How does a binder hold a surface where charged, polar and oily side chains lie close together? Burying a polar group costs it its water, while an oily group gains little unless it finds a partner. This site on a lipid/polyisoprenoid-binding YceI-like domain-containing protein from a Rhodospirillaceae bacterium poses that problem across a short helix and several loops. Every structure and binding outcome here is computed, and none is measured.

Target: MLAGTVLTRTVQRFLAADYPIDPAHSSVNFRIDHNGFSSIWGRVNEGSGTISFDPADPESASINLVIQADSVDTNHADRNNHLRSPDFFNTAEFPEITFVSTAVEVTGDNTANVAGDLTMMGVTKEVVFATTFNQVGGFSWAPDTEVVGFSASGTVDRTEFGMMFGVGGLGSEVQVNFEVEAN

Starting binder: MDKSVLEIVREIFNVLGKQGEDFPEVLNKKIEEFIDDEEEREKAAEMLIEAYGKGGTAEARFESLVELLMMAKDLSEEEAEKELEKALYYLI

Substitutions are always in the binder, and each mutant is built on and compared with the working design, the best so far.

What happens with Y52F and L88K? Y52 lies against target P86 and hydrogen-bonds to D87, while L88 rests on target F165.

Prediction: The calculation strongly disfavors the pair and finds no reliable placement for the binder. Losing a hydroxyl or putting charge beside an aromatic ring could each be responsible.

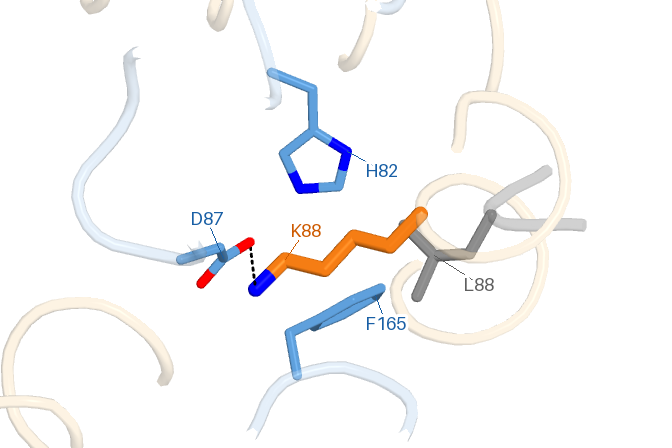
L88K near target H82, D87 and F165, with the old side chain gray, the new one orange and target residues blue. Throughout, dashed lines are the polar contacts of just the one model drawn; the text goes by what most predictions agree on, which may be fewer bonds.

What about F13L with R61F? F13 contacts target H82. R61 lies on target P86, hydrogen-bonds to its backbone and forms a salt bridge with D87.

Prediction: This mutant outperforms the start in silico and becomes the working design. The binder shifts, with L13 still on H82 and F61 on target S85 and P86. Binder Y52 trades D87 for S85 and A92, G55 gains a backbone hydrogen bond to target E93, and Y89 leaves target H34. A ring against proline may help, but neither substitution is tested alone.

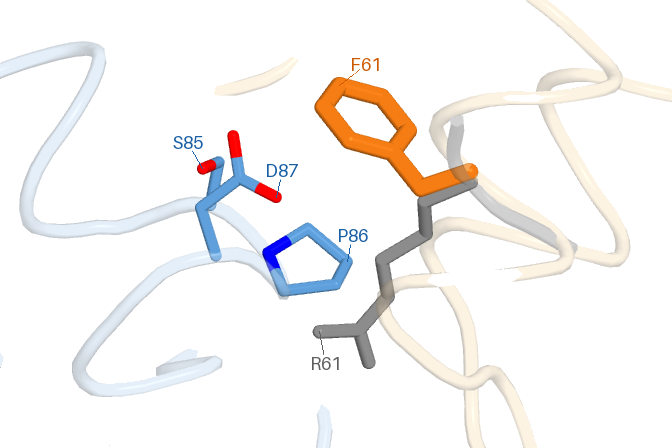
R61F near target S85, P86 and D87, with the old binder laid onto the new pose.

How do K54E and G55D fare? Both loop positions meet target E93, K54 by lying against it and G55 through its backbone.

Prediction: They score far below the working design. E54 only grazes E93, and D55 brings a negative charge close to it, so repulsion is a likely cause.

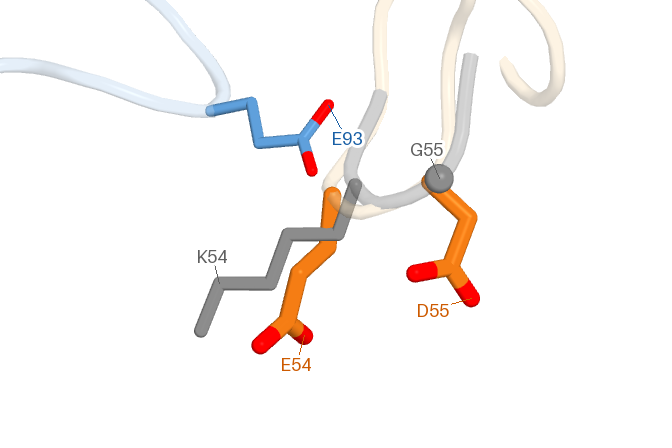
K54E and G55D near target E93.

What follows from N14A and F61Q? N14 hydrogen-bonds to target N81, and F61 covers target S85 and P86.

Prediction: The pair is predicted to be very damaging, leaving the binding position uncertain. The lost hydrogen bond, the lost ring or both may matter.

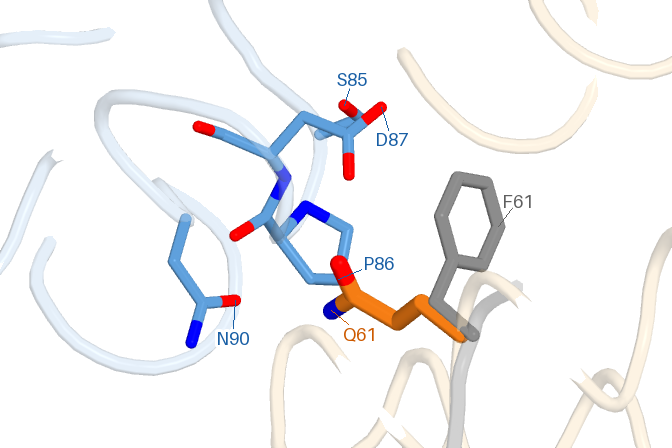
F61Q near target S85, P86, D87 and N90, with the mutant laid onto the earlier pose.

What do F62R and E85M do? Neither old residue has a steady contact with the target.

Prediction: The calculation favors them, and both join the working design. R62 forms a salt bridge with target D87, and M85 settles against target F165. Each plausibly suits its partner, positive charge for an acid and a flexible hydrophobe for a ring, though their shares are unknown.

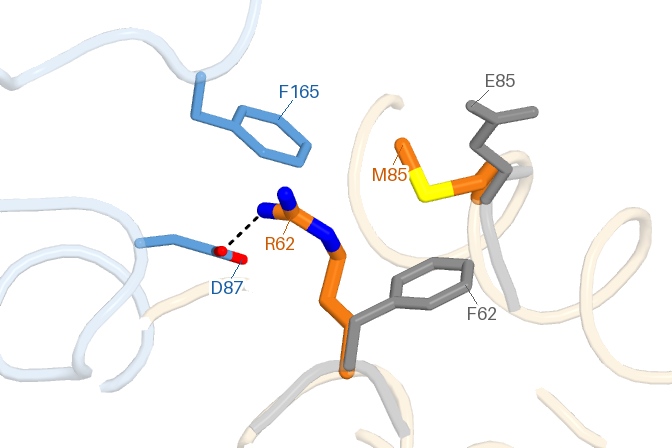
F62R and E85M near target D87 and F165.

And R10H with Y52N? R10 makes a salt bridge with target D78, while Y52 spans target S85, P86 and A92.

Prediction: This mutant underperforms in silico. H10 still touches and hydrogen-bonds to D78, but the salt bridge is gone, and N52 reaches only P86. Weaker charge pairing and thinner coverage may both contribute.

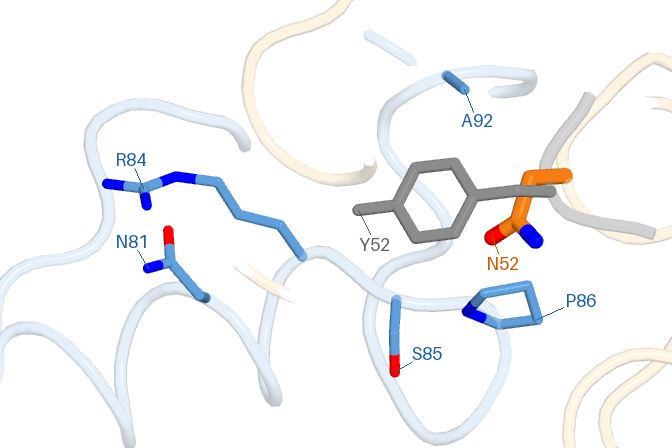
Y52N near target N81, R84, S85, P86 and A92.

What does G53R bring to a loop position that just brushes target E93?

Prediction: It is predicted to be harmful. Despite the acid nearby, R53 finds no lasting partner. The loop may depend on backbone shapes that glycine adopts most easily.

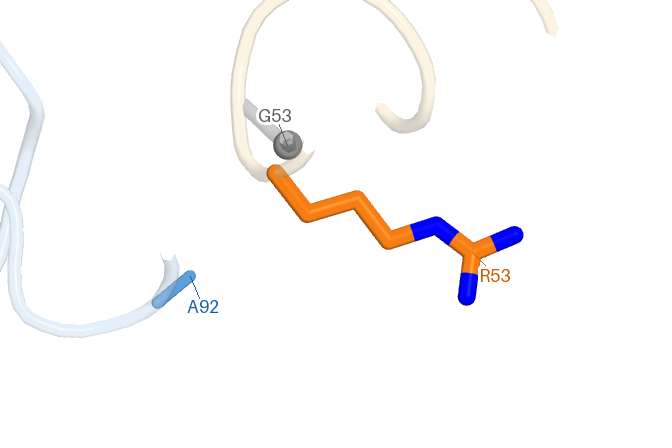
G53R near target A92.

How do R10Y and L13T compare? R10 pairs with target D78, and L13 leans on target H82.

Prediction: They are heavily disfavored by the calculation. Y10 touches D78 without a salt bridge, T13 only skims target N81, and binder I92 loses its backbone hydrogen bond to target R79. The hold on the target's helix appears to loosen.

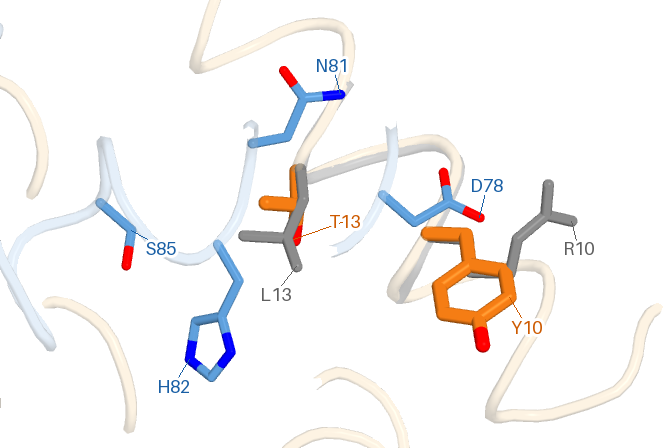
R10Y and L13T near target D78, N81, H82 and S85.

What comes of L16A, where the leucine has no regular contact with the target?

Prediction: It is predicted to be advantageous and is carried forward. A16 makes no steady contact either, but binder K18 now lies against target D70 and R84. The smaller side chain may let the neighboring loop settle differently.

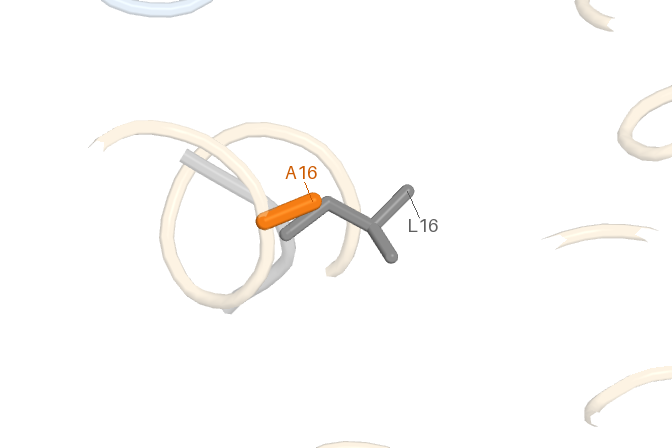
L16A, with no target residue close enough to draw.

What if G53, at the fringe of target E93, takes a ring through G53H?

Prediction: The mutant falls far below the working design in silico. H53 remains marginal to E93, and binder K18 loses target D70. As with arginine, losing glycine's backbone freedom may be the cost.

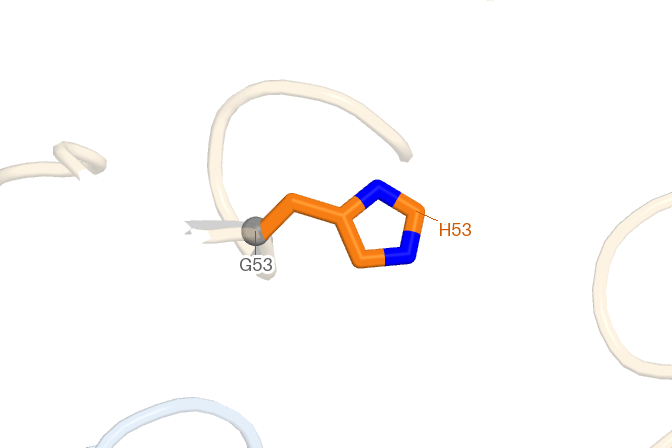
G53H, with no target residue close enough to draw.

What happens when L13F and R62F restore the starting phenylalanines? L13 now touches target N81 and H82, and R62 pairs with target D87.

Prediction: The combination is predicted to be severely harmful. The binder sits differently, with F13 on target M164 through V167 and F62 on target G168. Removing the salt bridge while adding oily surface may invite this other arrangement.

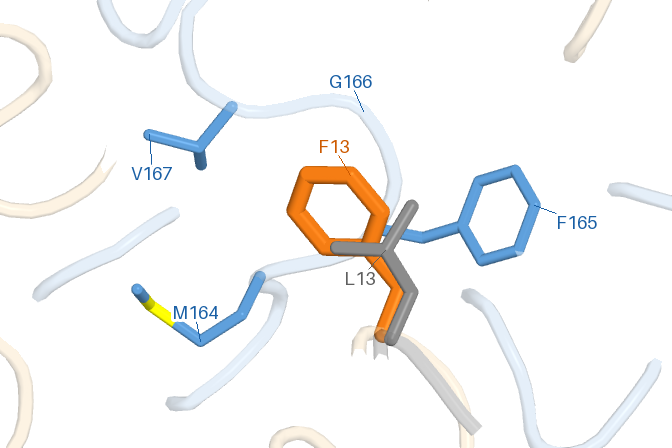
L13F near target M164, F165, G166 and V167, with the old binder laid onto the new pose.

Where do Y52E and L88F lead? Y52 covers target S85 and P86, and L88 contacts target H82 and F165.

Prediction: The calculation ranks them well below the working design, by a large margin. F88 keeps the leucine's partners, but E52 retains only P86, and binder K18 leaves target D70 and R84. Suspicion falls on the lost tyrosine ring, although F88 cannot be cleared.

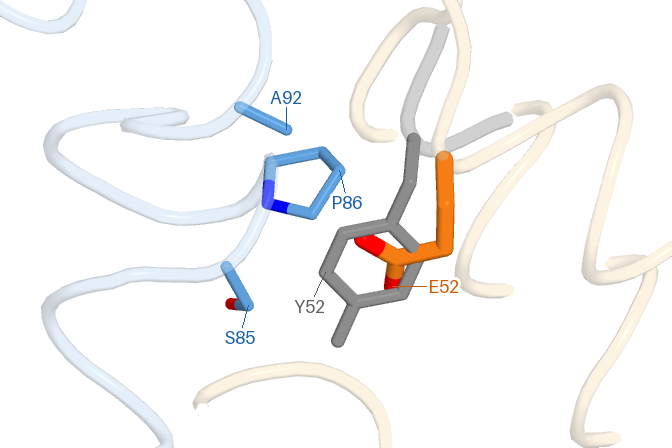
Y52E near target S85, P86 and A92.

What about N14G with R62N? By now N14 only brushes target N81, while R62 holds its salt bridge to target D87.

Prediction: The pair is disfavored by the calculation. G14 stays peripheral, and N62 offers D87 a neutral hydrogen bond. That may be a poor replacement for charge, and glycine may also weaken the binder's first helix.

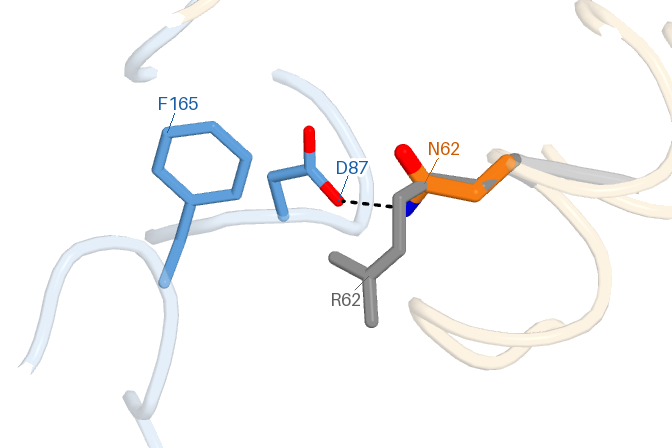
R62N near target D87 and F165.

How do F61L and M85N fare? F61 stretches across target S85, P86 and D87, and M85 meets target F165.

Prediction: They score below the working design. L61 keeps only P86, N85 has no steady partner, and binder R62 loses its salt bridge. Binder I92 picks up F165, apparently too little compensation.

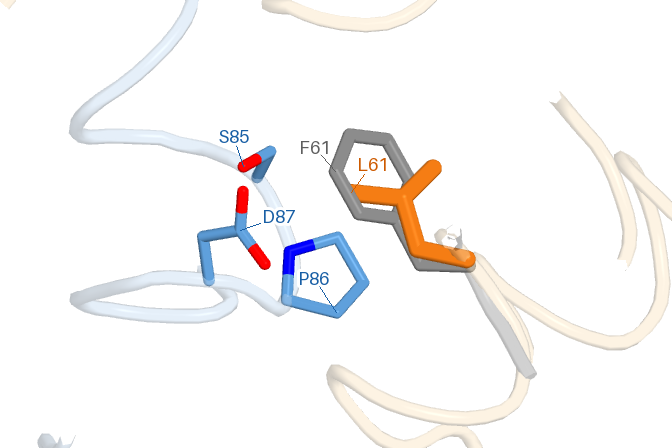
F61L near target S85, P86 and D87.

What do Q19K and G56A do? Q19 grazes target A92, and G56 lies at the edge of target N90 and E93.

Prediction: Together they underperform in silico. Both remain marginal, with A56 also brushing target P86, while binder K18 loses target D70 and R84. The local contacts do not explain the decline.

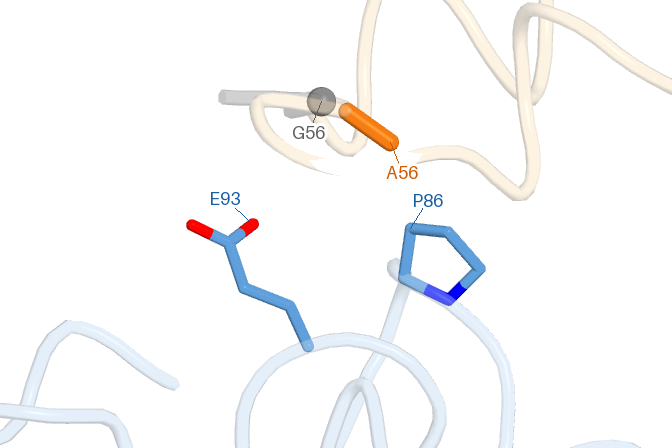
G56A near target P86 and E93.

What does Y52V alone do, replacing the ring that lies on target S85 and P86?

Prediction: It is predicted to be highly damaging. V52 touches only P86, and binder K18 again leaves target D70 and R84. Hydrophobic character alone seems insufficient, and tyrosine's reach probably matters, as the asparagine and glutamate mutants also suggest.

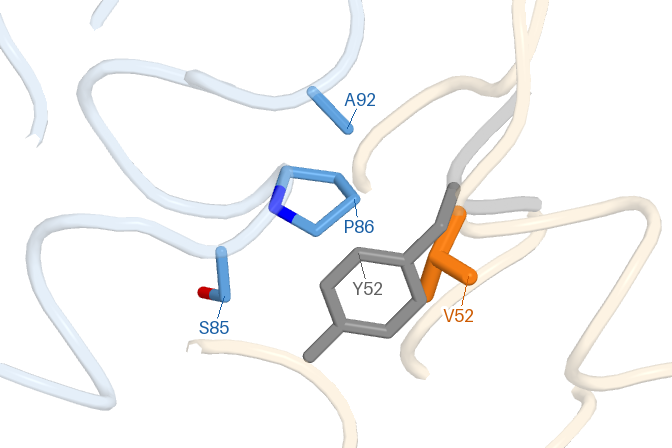
Y52V near target S85, P86 and A92.

And N14L with G56Y? N14 lightly touches target N81, as G56 does target N90 and E93.

Prediction: This mutant scores far below the working design. Neither larger side chain gains a firm contact. Binder K54 rests on E93, but K18 loses target D70. Replacing a loop glycine may be costly here too, though its effect is not isolated.

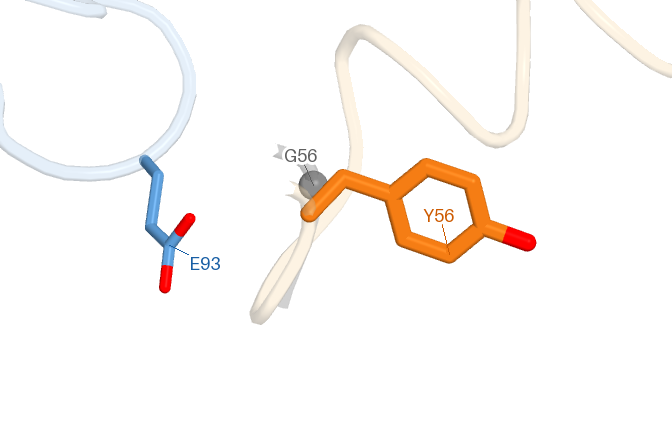
G56Y near target E93.

The best design overall carries F13L, L16A, R61F, F62R and E85M. It scores far above the start, and its modelled interface is confident.

Final binder: MDKSVLEIVREILNVAGKQGEDFPEVLNKKIEEFIDDEEEREKAAEMLIEAYGKGGTAEAFRESLVELLMMAKDLSEEEAEKELMKALYYLI

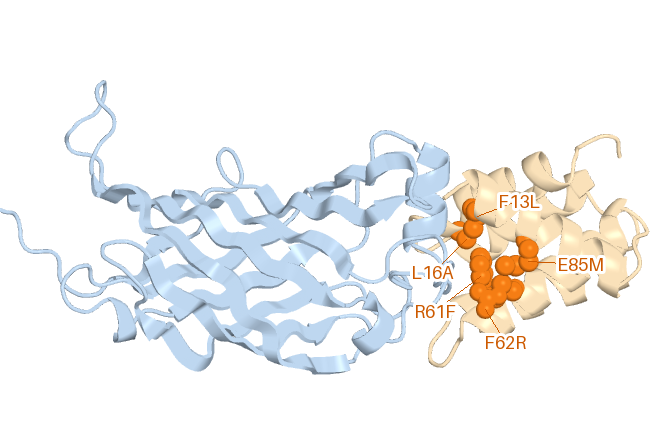
The final complex, with the target pale blue, the binder pale orange and side chains that differ from the start as orange spheres.

So what does this target want? The predictions favor broad aromatic rings, binder Y52 and F61, over target S85 and P86, and arginines at binder positions 10 and 62 for target D78 and D87. They favor hydrophobic side chains around target H82 and F165, supplied by binder L13, M85, L88 and Y89. Backbone hydrogen bonds run from binder G55 to target E93 and from binder I92 to target R79. A small residue at binder position 16 is favored, perhaps because it lets K18 reach target D70 and R84.

The calculations argue against shrinking the rings, neutralizing the arginines, placing acids beside target E93 and replacing the binder's loop glycines. Single substitutions support this advice at binder positions 16, 52 and 53, while the rest is inferred from paired changes and modelled contacts.